Side-chain substitutions in a helical minibinder against a cytoplasmic protein

The target is a cytoplasmic protein, or possibly one domain of it: MKEQFTTTVKVSGKDDSKAKAFAAALSQVQNTVLKSSQNVLLRIEPVEVRVLSAWQRVSKEKFFFFFLAREKRIYGVELEIVVNVVAIAADRVEFSTVK

The starting design is an 82-residue minibinder: SEELLLIALRAFLNFIFSQAAEDLRERAPDGDDEEILEEVKKIARAAAERFREENGISEEKVEKVLESAFAEFLRELKEESQ

Predicted structure:
Amino acid sequence: MKEQFTTTVKVSGKDDSKAKAFAAALSQVQNTVLKSSQNVLLRIEPVEVRVLSAWQRVSKEKFFFFFLAREKRIYGVELEIVVNVVAIAADRVEFSTVK
Amino acid sequence: SEELLLIALRAFLNFIFSQAAEDLRERAPDGDDEEILEEVKKIARAAAERFREENGISEEKVEKVLESAFAEFLRELKEESQ
Repeated sequence: MKEQFTTTVKVSGKDDSKAKAFAAALSQVQNTVLKSSQNVLLRIEPVEVRVLSAWQRVSKEKFFFFFLAREKRIYGVELEIVVNVVAIAADRVEFSTVK
Repeated sequence: SEELLLIALRAFLNFIFSQAAEDLRERAPDGDDEEILEEVKKIARAAAERFREENGISEEKVEKVLESAFAEFLRELKEESQ
């Protein structure tokens, strides 16, 4: 039996590029939903995103002589995501012979 | 900052499109790809509008991100269908 519900999850990610930090966080949404559910997950329909925090860390003192143009930056984000979830209760799945 | 928010929006739209791609692969027997893609764009536009209102971003900039992200999504779909 299919079940549909809306849930909100928090996810976080880090990377050396801003876009990849967000992508890393978003890649955690499915697993996060699965941890809070005992159903078989079919799909997630994303609805809304909120940026809860965004930060960066800069490291450059090791290279100030010959790498003035090179800085190592790590970006981190924490997001709150609203998703519509479609799932199946695993004990209700029946496989019928069809035509 | 507005720049950060636009990057966040683009990543979220890409996430929406990635879920749609999975759905398209599952619904191929019933799917008119064009109809499904139009529905996905409407969903993405609604999400972009909610994000714009929540964060007070320029409507013009949000529209440009949406169109760019959708165009990239379509290009990636063509490369996968061979």

Every structure and outcome here comes from computation, and nothing has been measured.

The binder's first helix lies across a target helix and neighbouring strands. Its Leu4, Ile7, Ala8 and Ala11 gather around target Phe22, while its Phe12, Phe15, Ile16 and Gln19 surround target Pro46. Its second helix runs beside target Val47 to Val49. Each mutant is built from and compared with the baseline, the best design so far, and all substitutions are in the binder.

Asp23 grazes target Arg43, and Glu26 makes no lasting contact. Is Asp23Asn/Glu26Gly predicted to bind at least as well as the baseline?

Result: Yes, it surpasses it, and both substitutions carry forward. Asn23 still only grazes Arg43 and Gly26 stays clear of the target, so the contacts do not explain the gain.

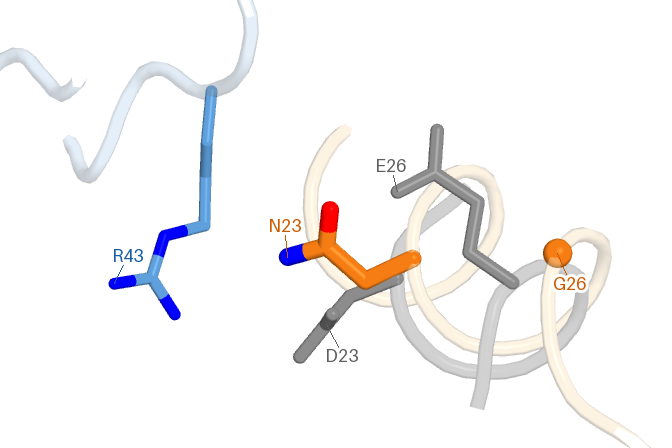
Asp23Asn/Glu26Gly near target Arg43, with old side chains gray, new ones orange and target residues blue. Only one of the repeated predictions is pictured each time, with dashes for its possible hydrogen bonds; some don't hold up in repeat predictions, and the text doesn't count them.

Ile16 and Gln19 rest on target Pro46, and Glu54 sits near the like-charged target Glu48. Would Ile16Tyr/Gln19Tyr/Glu54Asp likely compromise the binder's hold?

Result: Yes, severely; the prediction finds no reliable placement. Two aromatic rings may crowd the proline, while aspartate keeps the unfavorable charge.

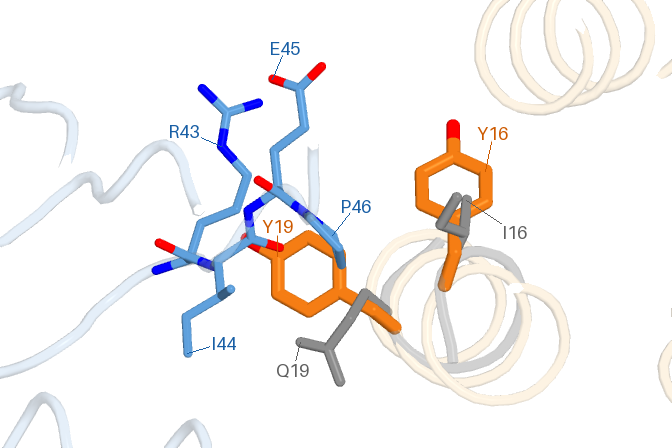
Gln19Tyr and Ile16Tyr overlaid on the baseline pose, beside target Arg43 to Pro46.

Phe12 touches target Pro46 through Val49 and Ile81, and binder Arg50 hydrogen-bonds to the backbone of target Val47. Does Phe12Ile/Arg50His bring a gain, a loss or no real change?

Result: A large predicted loss, with no dependable pose. Isoleucine probably covers less surface than the ring, and histidine may not reach the backbone.

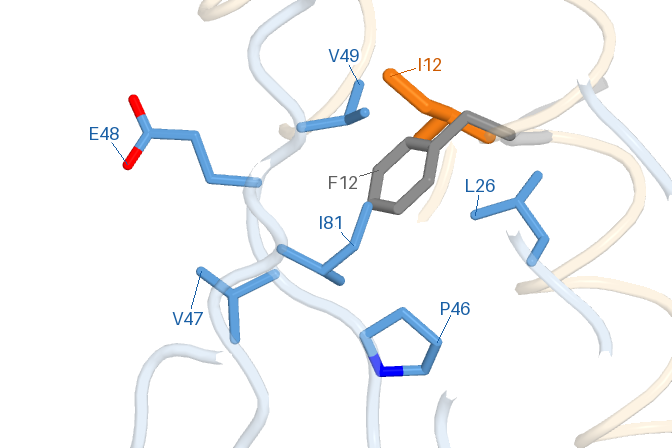
Phe12Ile overlaid on the baseline pose, among target Leu26, Pro46 to Val49 and Ile81.

Consider Leu4Arg/Arg50Lys, which replaces a leucine lying against target Phe22 and the arginine bonded to target Val47. Does it raise, lower or preserve binding?

Result: It lowers predicted binding sharply, leaving the pose uncertain. Arg4 would put charge into a nonpolar contact near target Lys18, and lysine, though positive, lacks arginine's hydrogen-bonding geometry.

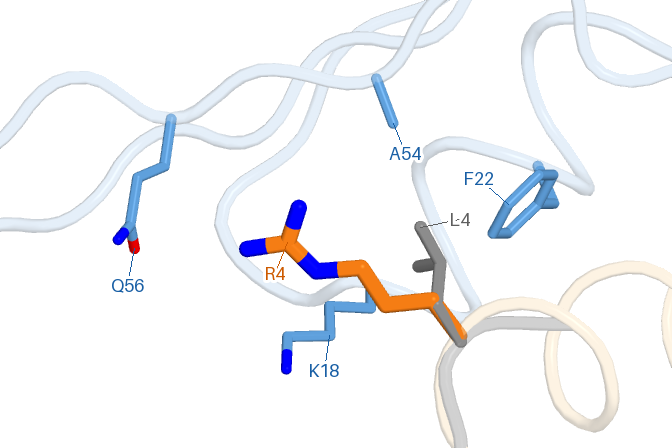
Leu4Arg overlaid on the baseline pose, near target Lys18 and Phe22.

Ile7 contacts target Lys18, Ala19 and Phe22, and Ala8 meets that same ring. Plainly, does Ile7Leu/Ala8Leu help or harm?

Result: It harms predicted binding badly, and no trustworthy complex emerges. Both residues stay hydrophobic, so altered shape and added bulk are the likely trouble.

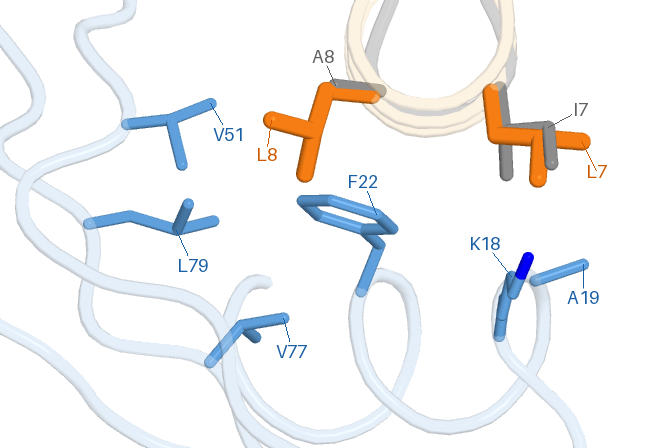
Ile7Leu/Ala8Leu overlaid on the baseline pose, near target Lys18, Ala19, Phe22 and Val51.

Leu4 and Ala11 flank target Phe22, while Leu5 brushes target Val51. Does Leu4Trp/Leu5Met/Ala11Gly at least match the baseline?

Result: No, it is predicted to fall far short, without a settled pose. Tryptophan may be too large, and glycine both removes a contacting methyl group and tends to loosen a helix.

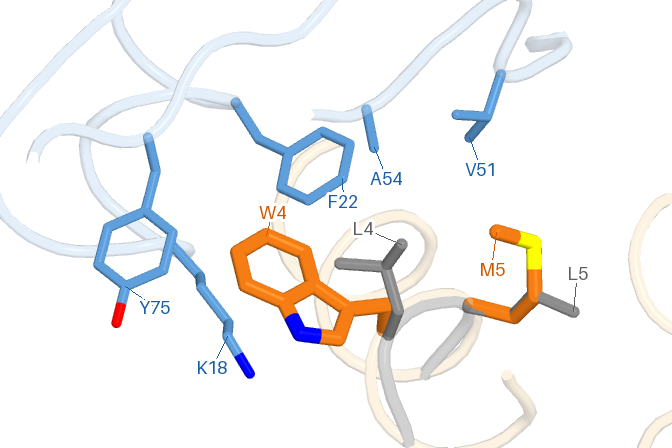
Leu4Trp and Leu5Met overlaid on the baseline pose, near target Phe22, Val51 and Ala54.

Ala8 faces target Phe22, and Gln19 lies on target Pro46. Would Ala8Leu/Gln19Phe likely weaken the binder's grip?

Result: Yes, greatly; the model cannot place the binder with confidence. Extra bulk at two separate points could keep the helix from lying flat.

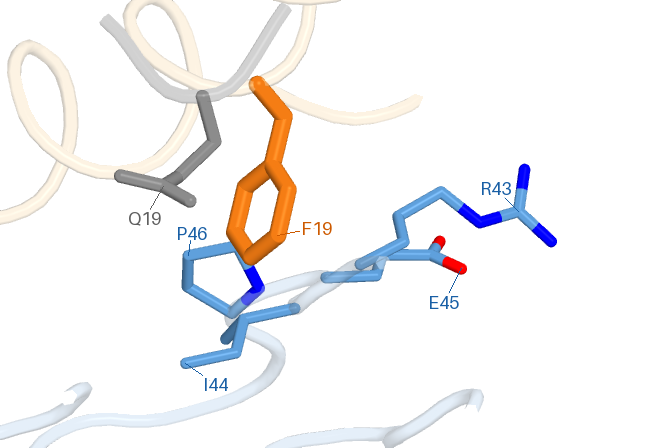
Gln19Phe overlaid on the baseline pose, beside target Arg43 to Pro46.

Say we engineer Ile7Thr/Ala8Leu/Gln19Met, changing two contacts with target Phe22 and one with target Pro46. Gain, loss or no real change?

Result: A heavy predicted loss, with the docking unresolved. Threonine offers less nonpolar surface than isoleucine, but Ala8Leu recurs here too, so the cause is unclear.

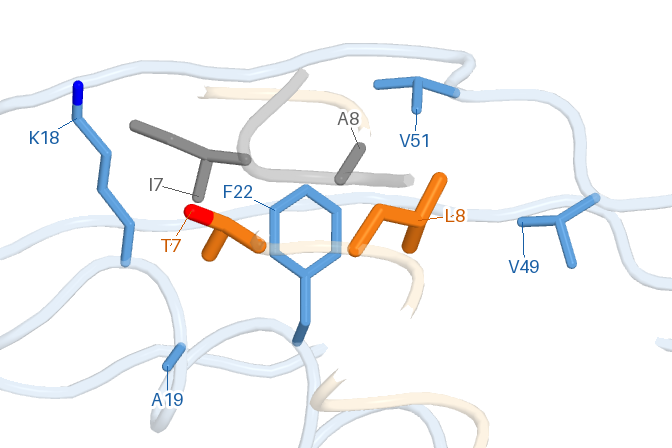
Ile7Thr and Ala8Leu near target Lys18, Ala19, Phe22, Val49 and Val51.

Consider Leu5Ile/Ile43Tyr, where the original residues only skim target Val51 and Glu45, respectively. Does binding rise, fall or hold?

Result: Predicted binding falls steeply, and no convincing pose remains. Such light contacts hardly explain this, though tyrosine might crowd the strand or disturb the binder's own core.

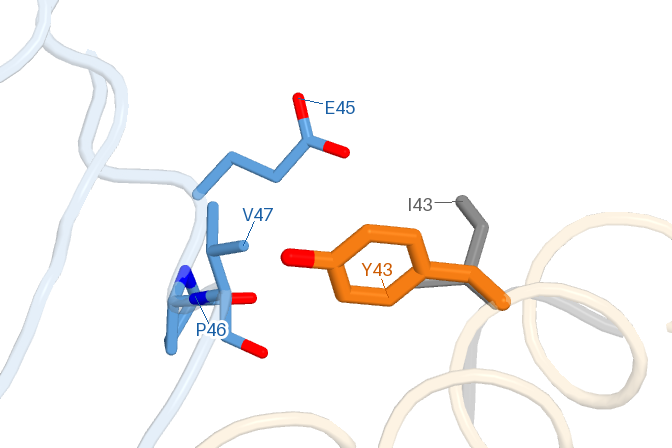
Ile43Tyr overlaid on the baseline pose, beside target Glu45, Pro46 and Val47.

Glu22 and Val40 have no consistent contact with the target, and Glu54 lies close to target Glu48. Does Glu22Gln/Val40Ala/Glu54Arg help or harm?

Result: It helps predicted binding, and all three substitutions join the baseline. Arg54 forms a salt bridge with Glu48 and leans against target Arg50 despite their shared charge. Gln22 and Ala40 remain out of contact. Elsewhere, binder Phe12 reaches target Leu26, and binder Ile43 settles against target Glu45, which binder Glu39 also approaches with a like charge. Turning repulsion into attraction is the likeliest reason for the gain, though Glu54Arg is never tried alone.

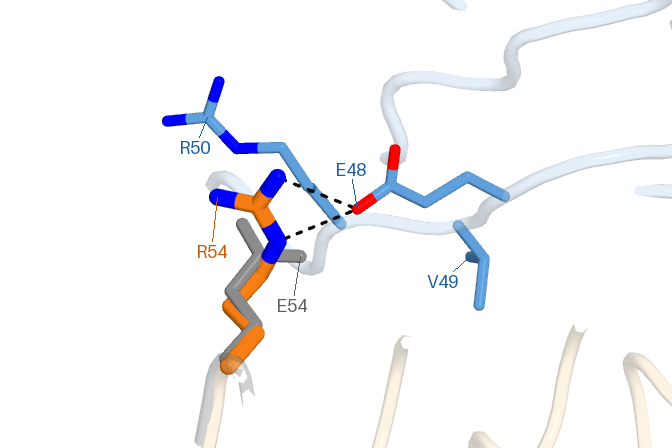
Glu54Arg beside target Glu48, Val49 and Arg50.

Ala8 touches target Phe22, Phe51 rests against target Val49, and Phe17 has no regular target contact. Does Ala8Leu/Phe17Ala/Phe51Val clear the bar set by the new baseline?

Result: No, predicted binding falls well below it, and the binder shifts. Leu8 reaches target Phe22, Val49, Val51 and Leu79, but binder Val51 scarcely meets target Val49, and Ala17 makes no contact. Phe12 loses target Leu26 and Ile81, and Arg54 no longer leans on target Arg50. The leucine may win its contacts by wedging the helix out of place, although losing two phenylalanines could also reshape the binder.

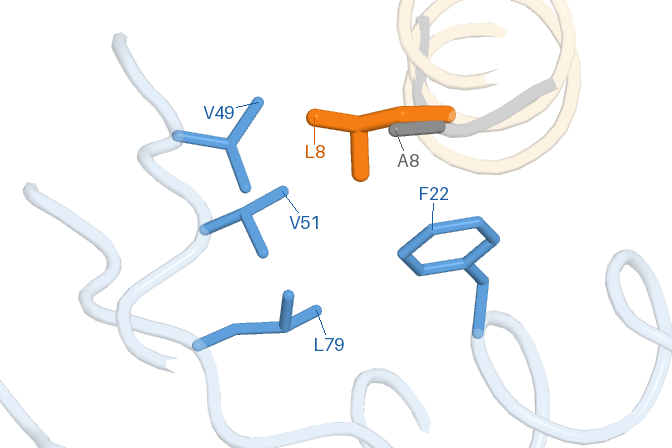
Ala8Leu among target Phe22, Val49, Val51 and Leu79.

Ala8 sits against target Phe22, while Phe12 spans target Leu26, Pro46 through Val49 and Ile81. Would Ala8Val/Phe12Asn likely compromise the hold?

Result: Yes, drastically, with no credible modelled pose. A small polar amide probably cannot fill the ring's largely hydrophobic site, and valine adds bulk beside Phe22.

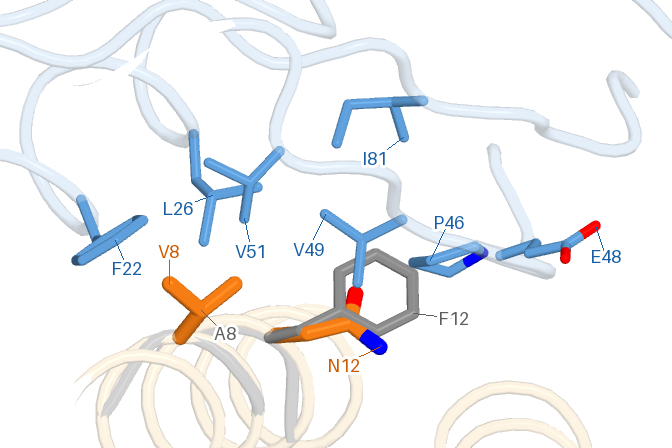
Phe12Asn and Ala8Val overlaid on the baseline pose, near target Phe22, Leu26, Pro46, Val49 and Ile81.

Ile7 meets target Lys18, Ala19 and Phe22, and the binder's Arg50 and Arg54 engage target Val47 and Glu48. Is Ile7Val/Arg50Ile/Arg54Tyr a gain, a loss or neither?

Result: A major predicted loss, with the binder's position in doubt. Isoleucine's side chain cannot hydrogen-bond and tyrosine cannot form a salt bridge, so both polar links are presumably gone, while valine trims a helix contact.

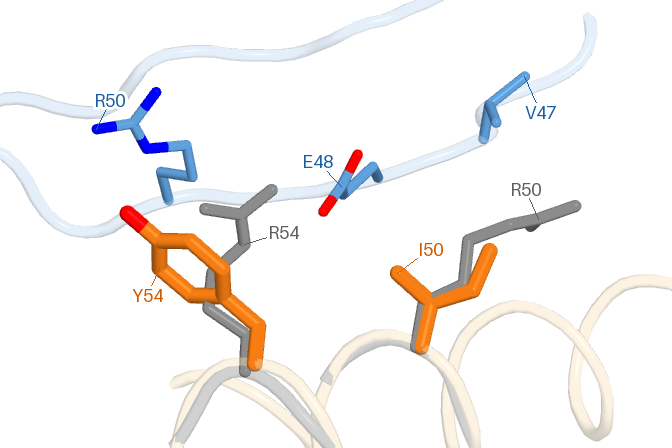
Arg54Tyr and Arg50Ile overlaid on the baseline pose, beside target Val47, Glu48 and Arg50.

Consider Leu4Glu/Ile7Pro/Phe12Arg, which replaces two neighbours of target Phe22 and the ring covering target Pro46 to Val49. Does it raise, lower or preserve binding?

Result: It lowers predicted binding greatly, and no firm pose is found. Charges would be costly to bury on this nonpolar surface, and proline probably kinks the helix.

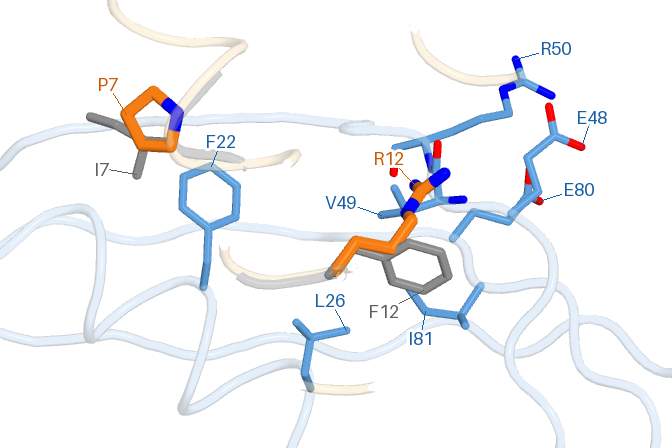
Phe12Arg and Ile7Pro overlaid on the baseline pose, near target Phe22, Leu26, Glu48, Val49 and Ile81.

Asn23 lightly touches target Arg43, and binder Arg50 bonds to the target's Val47 backbone. Does Asn23Asp/Arg50Glu help or harm?

Result: It harms predicted binding severely, leaving the placement unreliable. The starting design accommodates Asp23, so suspicion falls mainly on Glu50, which cannot donate a hydrogen bond and brings negative charge near target Glu48.

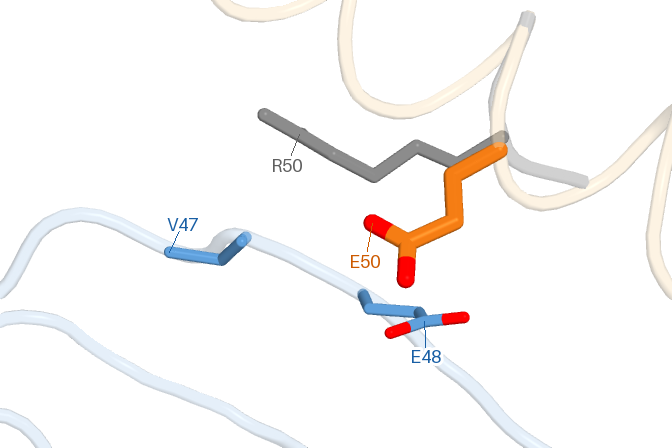
Arg50Glu overlaid on the baseline pose, beside target Val47 and Glu48.

Ala11 contacts target Phe22, Gln19 now touches target Ile44 as well as Pro46, and binder Arg50 holds target Val47. Is Ala11Tyr/Gln19Met/Arg50Met at least as good as the baseline?

Result: No, it is predicted to be much worse, with no well-defined complex. Tyrosine likely overfills the space beside Phe22, and the methionines give up polar groups, including the one bonded to Val47.

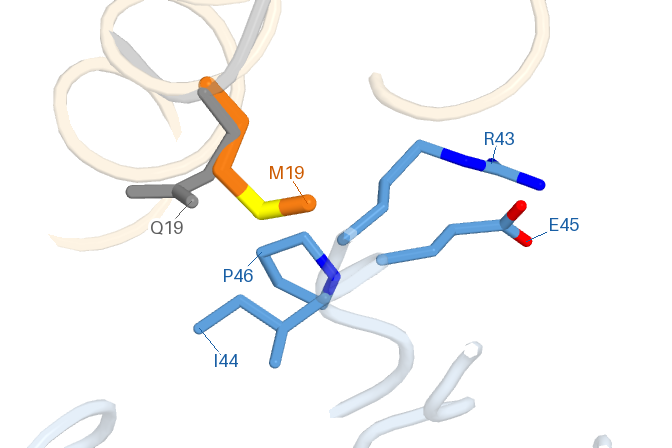
Gln19Met overlaid on the baseline pose, beside target Arg43 to Pro46.

The best design overall is Glu22Gln/Asp23Asn/Glu26Gly/Val40Ala/Glu54Arg, which has a confidently modelled interface and is predicted to bind better than the start: SEELLLIALRAFLNFIFSQAAQNLRGRAPDGDDEEILEEAKKIARAAAERFRERNGISEEKVEKVLESAFAEFLRELKEESQ

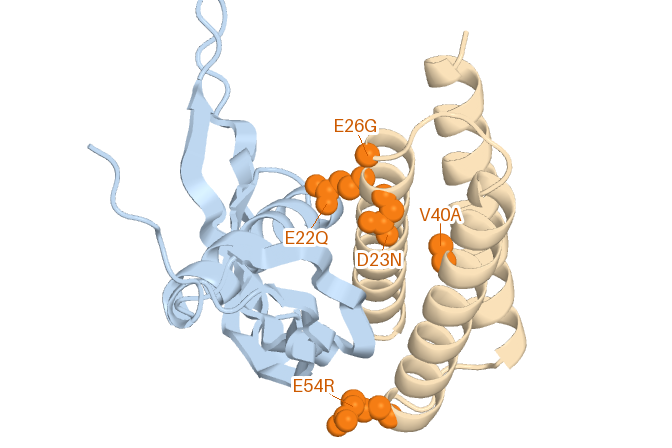
The final complex, with the target pale blue, the binder pale orange and side chains that differ from the start as orange spheres.

The predictions favor keeping the first helix's close nonpolar fit. Around target Phe22, that means medium hydrophobic side chains at binder Leu4 and Ile7 and small ones at Ala8 and Ala11. Binder Phe12 supplies a broad ring between target Leu26, Ile81 and the strand, while binder Phe15, never varied, covers target Leu26, Val29 and Pro46. Binder Ile16 and Gln19 complete the contact with that proline.

On the second helix, the predictions favor Phe51 against target Val49, Arg50 bonding to the target's Val47 backbone, and Arg54 pairing with target Glu48. They disfavor added bulk at binder positions 8, 11, 16, 19 and 43, charged or helix-breaking residues in the nonpolar patch, and acids facing target Glu48. Because every mutant combines substitutions, these preferences are inferences from recurring patterns and contacts.